# Mutating a nanobody against a RelE/ParE family toxin

The target was a toxin of the RelE/ParE family, from a type II toxin-antitoxin system of Weeksellaceae.

Target sequence: MVEKIIWTTQAKNELFDILDYWKNRNKSTIYSQKLFQLIQNQINLIILFPEIGRKTNFEDVRVKIIKEYLLFYEVKDSNLYILTIKSSKQNPNKFRIK

Starting nanobody: EVQLVESGGGLVQAGGSLRLSCAASGSSVRVRYSGWYRQAPGKQRVVVASIRDKDDARYSNSVKGRFTISRDNAKNTVYLQMNSLKPEDTAVYYCWLLSYSDYEYWGQGTQVTVSS

Co-folded model of the target and the binder:
């Protein structure tokens, strides 16, 4: 059972950059607010079903697709770690889906 | 195209019960997860219950022990039995499903109103 959500510094920065990108592109916060809500809703689903994300080539690291983004996460010691958020265009080789 | 249609919402007194249904129609799709979300006025849409297969159901803390999600594969229908309803349960309830291709499908929602 997940008791705490922990965002890595990398994941926090990536989230900020994603939300800022859409704010600047659209000259409005409307989509950024919707995207943030969607990400939070997906995290709440992961809390219910930690196994919902696809396995990766790293033990215990899973990935959930959220629109065009890949949210990489791990559950350890009752903590949900949000490790990194990548664009699906930039899926790095070190996090391969099995 | 998969279409989800919710039914069973309405007005009910606190302590009462409702049963929501979500029928999936259209193209055949393999379903990994089904579930229910709700959105109260002025709040974010949040997950209430989700089910994987017919036997693996999980619930948010706010509804554990009061709500039961179930699935009828023959009817391609997901149910939410809501007991001991509270005014805090007032919301639009949305059915959703996640396919094996990671597509999400959402229903249009059904209103549940719990009066004191």

Residues are numbered sequentially along each chain, not by an antibody scheme. Every structure and effect described here was computed, and none was measured.

The nanobody lay across a target helix, the following loop and a nearby strand. Its framework residues Q44, R45 and V47 met the helix at target Q37, N41, N44 and L48, and its W96 rested on target L45. Side chains from CDR1 and CDR2 surrounded target F49 in the loop, while CDR3 reached target I52, R54, K64 and I65. Each round tested a mutation on the baseline, the best design up to that point.

Round 1. R58→F replaced a CDR2 arginine that lay against target L48 and F49, hydrogen-bonded to the L48 backbone and formed a salt bridge with target E51. The predicted loss was large. The variant could not be placed reliably, perhaps because phenylalanine offers a nonpolar surface but neither polar interaction.

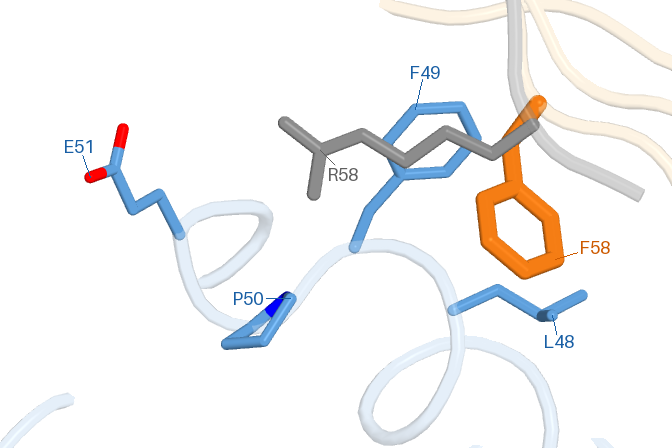
R58→F beside target L48, F49, P50 and E51, with the old side chain gray, the new one orange and target residues blue. Only one of the repeated predictions is pictured each time, with dashes for its possible hydrogen bonds; only those that persist from model to model count as bonds in the text.

Round 2. In CDR1, Y33→D changed a residue that packed against target F49 and I52. This variant was expected to be a much weaker binder, and no dependable pose emerged. A short, charged side chain is probably a poor partner for these hydrophobic residues.

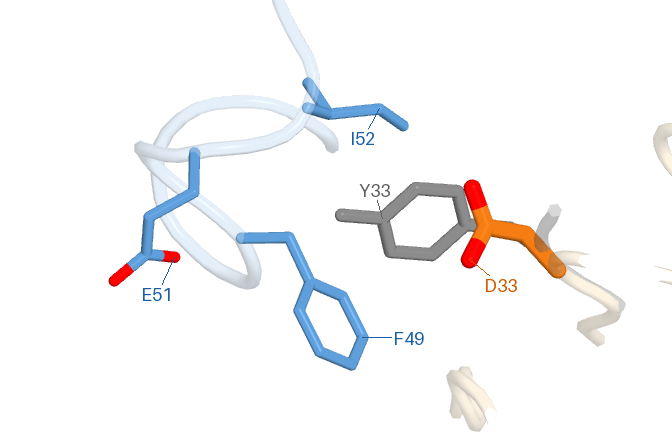
Y33→D laid onto the baseline pose, with target F49, E51 and I52.

Round 3. D102→T altered a CDR3 aspartate that touched target R54 and I65 and paired its charge with R54. The mutation was predicted to be very harmful. The binding position became uncertain, plausibly because neutral threonine cannot keep the salt bridge.

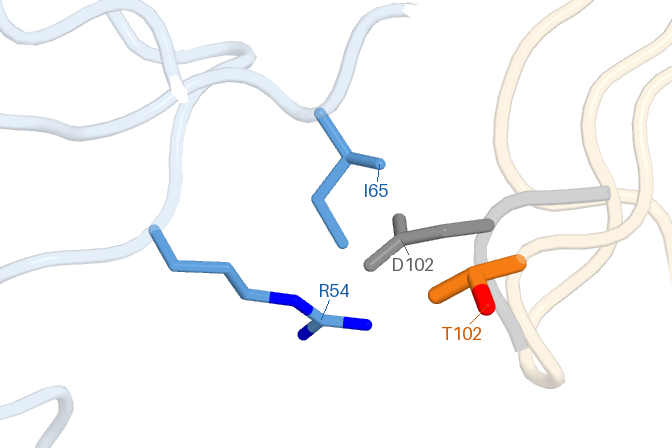
D102→T laid onto the baseline pose, with target R54 and I65.

Round 4. R58→Y put tyrosine in place of the arginine that engaged target L48, F49 and E51. A large predicted loss followed, with no trustworthy pose. Tyrosine can donate a hydrogen bond, but it lacks the charge that complemented E51.

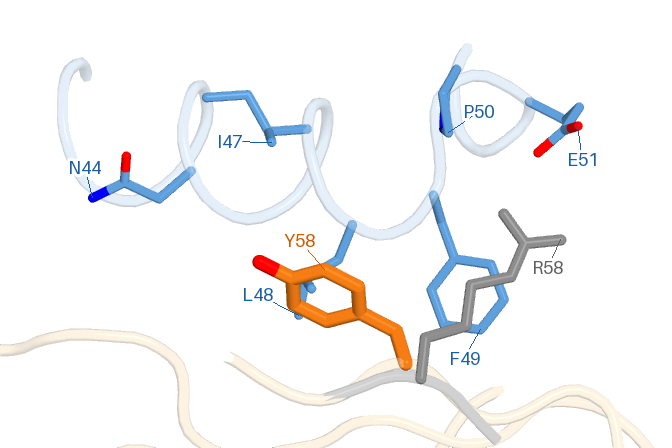
R58→Y laid onto the baseline pose, with target N44, I47, L48, F49, P50 and E51.

Round 5. Y33→S exchanged the ring lying on target F49 and I52 for a small, neutral side chain. Binding was expected to be far weaker, and the model settled on no clear arrangement. Since serine is uncharged, the missing ring may also explain much of round 2.

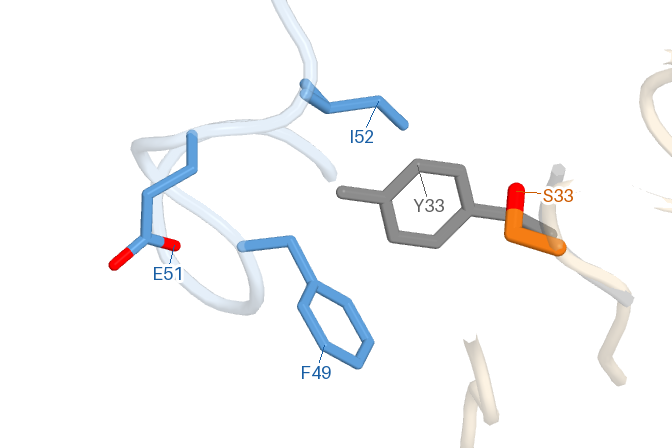
Y33→S laid onto the baseline pose, with target F49, E51 and I52.

Round 6. D56→E lengthened a CDR2 side chain that rested on target F49. The change was predicted to be harmful. Without a reliable pose the cause was unclear, although a longer acid might approach the like charge of target E51.

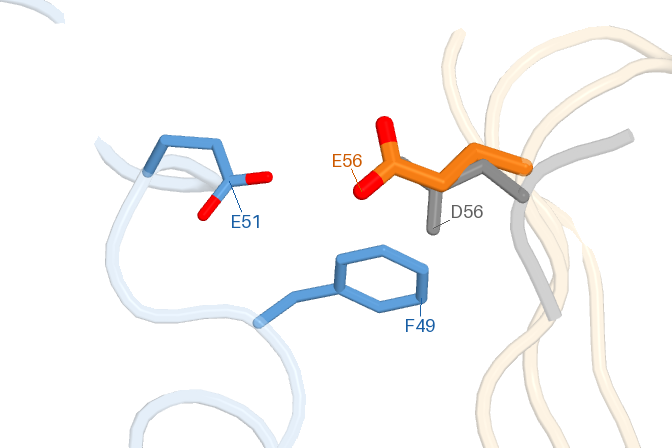
D56→E near target F49 and E51.

Round 7. E104→D shortened a CDR3 residue that hydrogen-bonded to target Q42 and formed a salt bridge with target K64. The result was a predicted gain, and this variant became the baseline. D104 only grazed its former partners, while binder W96 gained contact with target I52. Giving up the polar contacts may have let CDR3 settle closer to the hydrophobic surface.

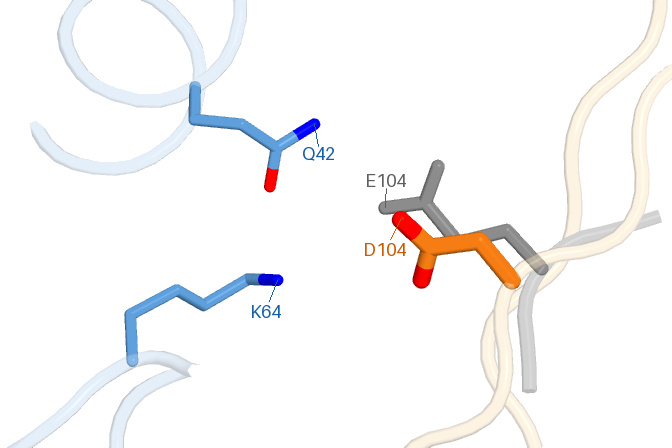
E104→D near target Q42 and K64.

Round 8. R58→Y was tried again, now alongside D104, removing the arginine's links to target L48, F49 and E51. It was again predicted to be very harmful and gave no credible pose. The change in CDR3 apparently could not make up for the arginine.

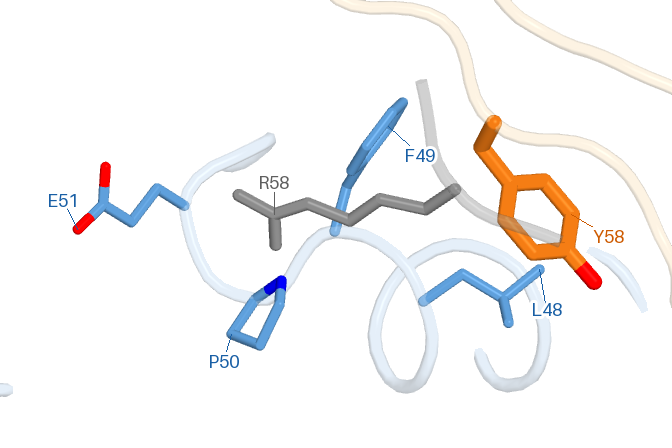
R58→Y beside target L48, F49, P50 and E51.

Round 9. Y59→K changed a CDR2 residue that only brushed target L48. The variant was expected to be a weaker binder. Lysine made equally little contact, but binder W96 lost its packing on target I52. The effect may have been indirect, as the local contacts did not explain it.

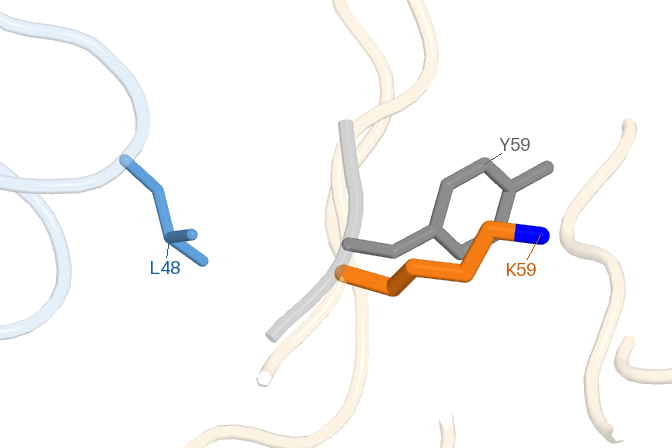
Y59→K near target L48.

Round 10. S50→K introduced a long, charged side chain where a CDR2 serine touched target F49. This brought a large predicted loss, and the complex could not be modelled with confidence. Lysine was probably too large and too polar for this hydrophobic spot.

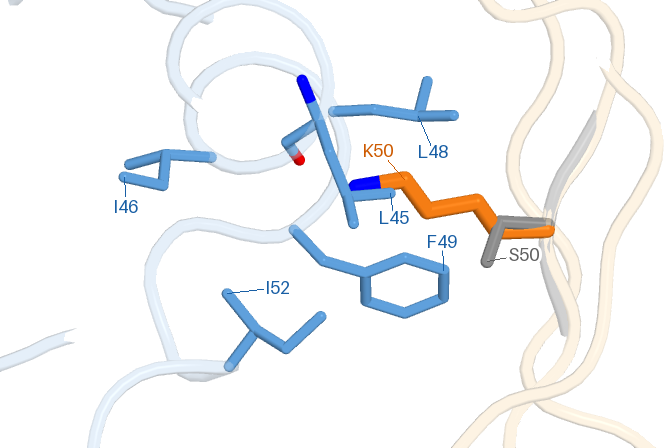
S50→K laid onto the baseline pose, with target L45, I46, L48, F49 and I52.

Round 11. R52→N replaced a CDR2 arginine that packed on target F49 and, in this baseline, formed a salt bridge with target E51. The mutation was predicted to be helpful and was carried forward. Asparagine lost the bridge and hardly reached F49, so the contacts did not account for the gain. Binder R58 may already have been a sufficient partner for E51.

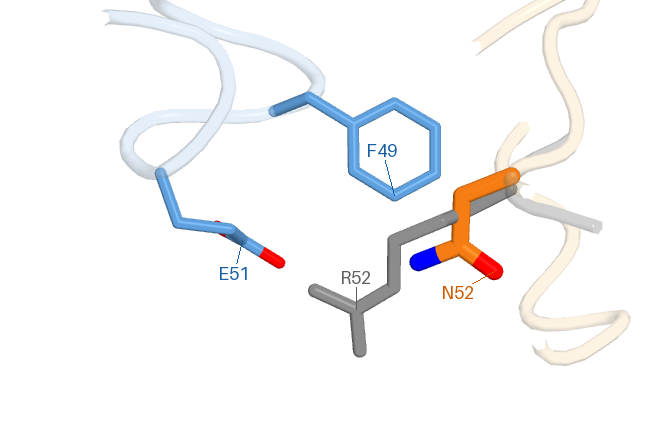
R52→N near target F49 and E51.

Round 12. S50→P placed proline at the serine that touched target F49. The variant was expected to be a much stronger binder and became the baseline. Proline packed against target L45, L48 and F49. Binder N52 now rested on F49 too, and binder D56 was no longer close to the like charge of target E51. The compact, nonpolar ring probably filled space that serine had left open.

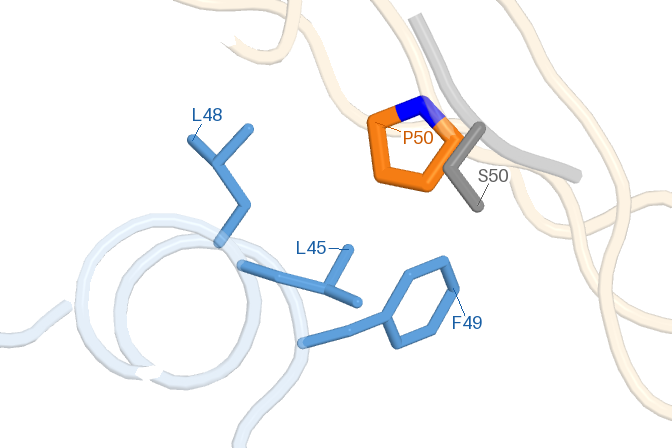
S50→P among target L45, L48 and F49.

Round 13. D102→G removed the side chain that paired with target R54 and lay on target I65. The predicted loss was large. Glycine scarcely touched I65, and a new salt bridge from binder D104 to target K64 did not compensate. Together with round 3, this suggested that the acid facing R54 mattered.

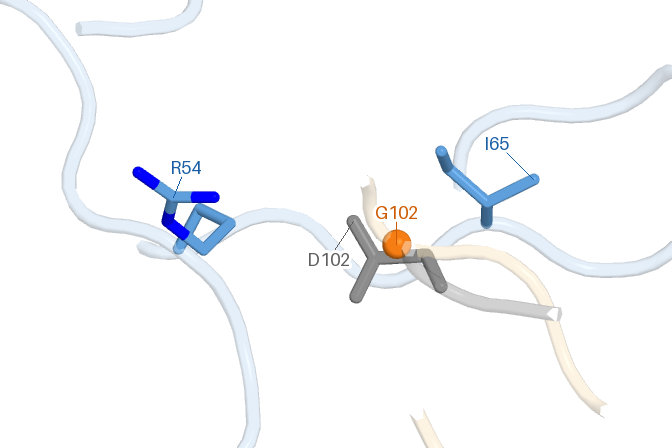
D102→G near target R54 and I65.

Round 14. R58→V substituted a short, branched residue for the arginine spanning target L48, F49 and E51. Much weaker binding was predicted. Valine still packed on L48 and F49 but made neither the backbone hydrogen bond nor the salt bridge, which implied that packing alone was insufficient here.

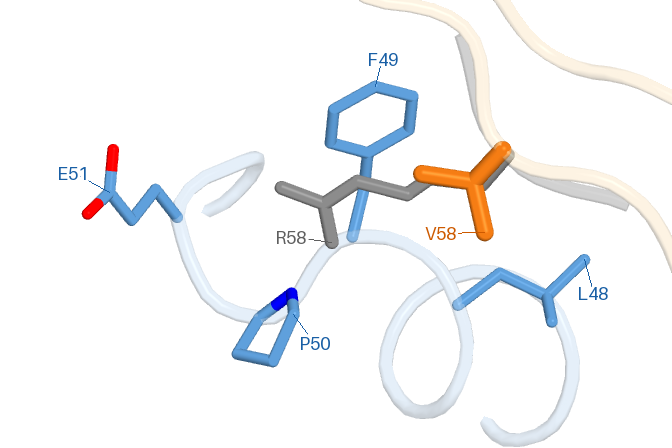
R58→V beside target L48, F49, P50 and E51.

Round 15. R58→Y was tested on the proline-containing baseline, where the arginine still held target L48, F49 and E51. Once more the mutation was predicted to be very harmful. The nanobody adopted a different pose, with Y58 against target L19, T29, S32, Q33 and F36. The move suggested that the arginine helped to fix the original position.

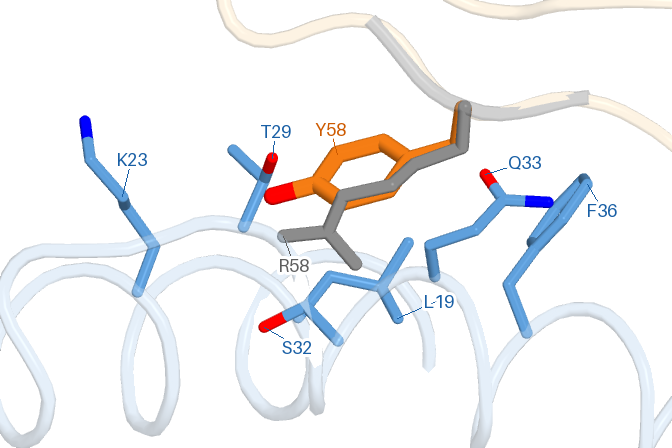
R58→Y with the old binder laid onto the new pose, near target L19, K23, T29, S32, Q33 and F36.

Round 16. P50→I exchanged the binder proline nestled among target L45, L48 and F49 for a larger hydrophobic residue. The outcome was a large predicted loss. Isoleucine kept L45 and F49 but not L48, while binder V47 came off target N44 and binder D56 off F49. Its bulk may have pushed the surfaces apart, consistent with the lysine result.

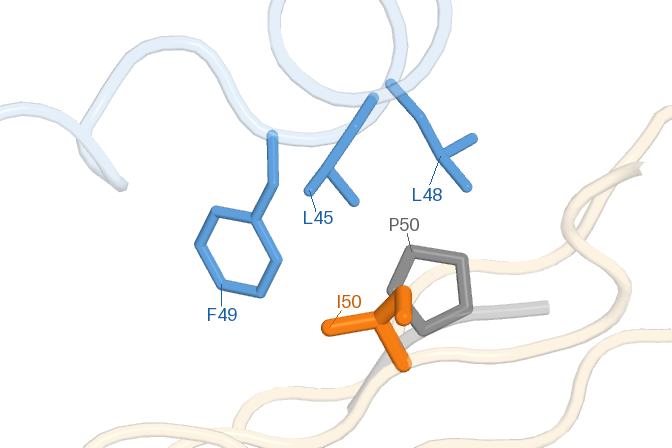
P50→I among target L45, L48 and F49.

Round 17. Y33→N put an amide in place of the ring covering target F49 and I52. This design was expected to be a weaker binder. Asparagine reached only I52. Binder D56 also lost contact with F49, and packing on target R54 passed from binder R32 to D102. Poorer coverage of F49 was the likely cost.

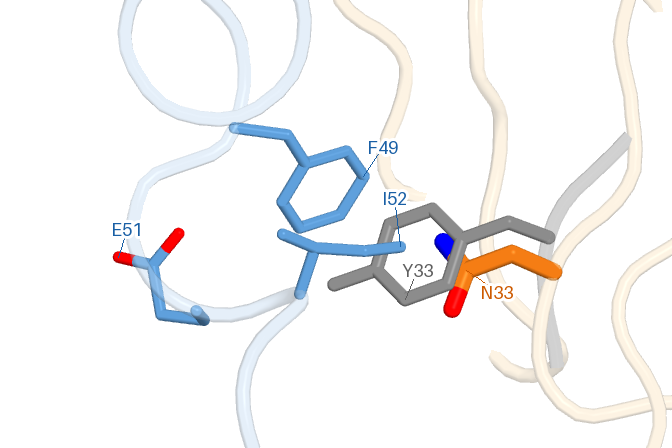
Y33→N near target F49, E51 and I52.

Round 18. Y33→W enlarged the aromatic side chain on target F49 and I52. The change was predicted to be very harmful. Tryptophan kept both contacts and added target E51, and binder D102 gained packing on target R54, but binder V47 lost target N44. The larger ring may have disturbed the fit against the helix despite its added contact.

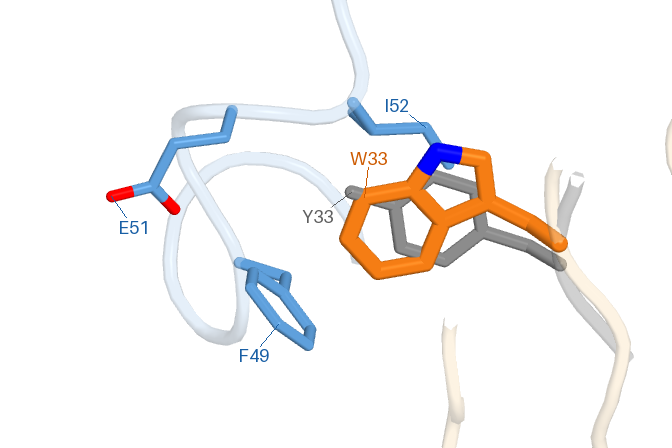
Y33→W near target F49, E51 and I52.

Round 19. L98→E made an acid of a CDR3 leucine that packed on target I52. A predicted loss resulted. Glutamate formed a salt bridge with target K64 but left I52, so the charge pair was apparently worth less than the hydrophobic contact.

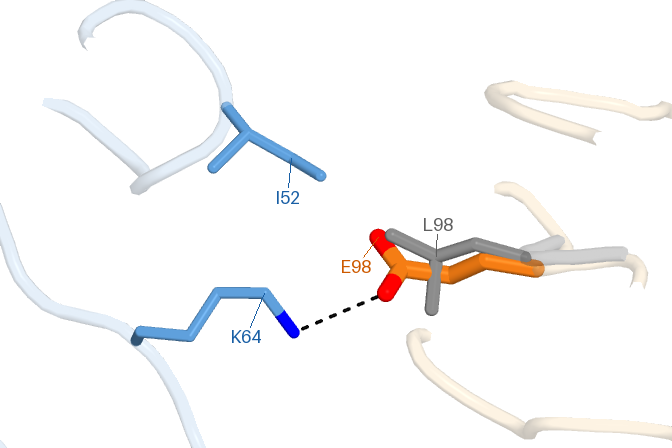
L98→E near target I52 and K64.

The best design overall came from round 12 and carried E104→D, R52→N and S50→P. Its interface was modelled with confidence, and it was expected to be a much stronger binder than the starting nanobody.

Final nanobody: EVQLVESGGGLVQAGGSLRLSCAASGSSVRVRYSGWYRQAPGKQRVVVAPINDKDDARYSNSVKGRFTISRDNAKNTVYLQMNSLKPEDTAVYYCWLLSYSDYDYWGQGTQVTVSS

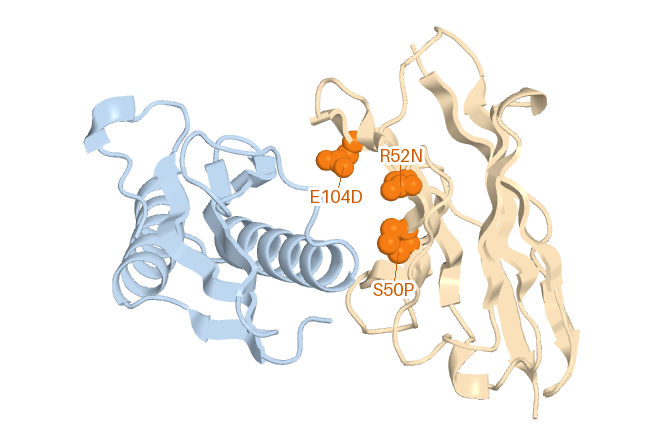
The final complex, with the target pale blue, the binder pale orange and the side chains that differ from the start as orange spheres.

The predictions favored a binder that closely covered the hydrophobic patch of target L45, L48, F49 and I52. This called for compact proline at binder position 50, tyrosine at 33 and leucine at 98. Two charged residues flanked the patch: binder R58, which engaged target E51 and the L48 backbone, and binder D102, which paired with target R54. Backbone hydrogen bonds to target N41, I52 and R54 persisted from start to finish, but the binder residues making them were not varied.

The predictions argued against bulky residues at binder position 50, small polar residues or tryptophan at 33, and loss of charge at 58 or 102. They also preferred D56 and Y59 to the replacements tried. Salt bridges were not valuable in themselves: the shorter N52 and D104 were favored despite giving them up, and new bridges to target K64 did not repay the loss of contact with I52 or R54.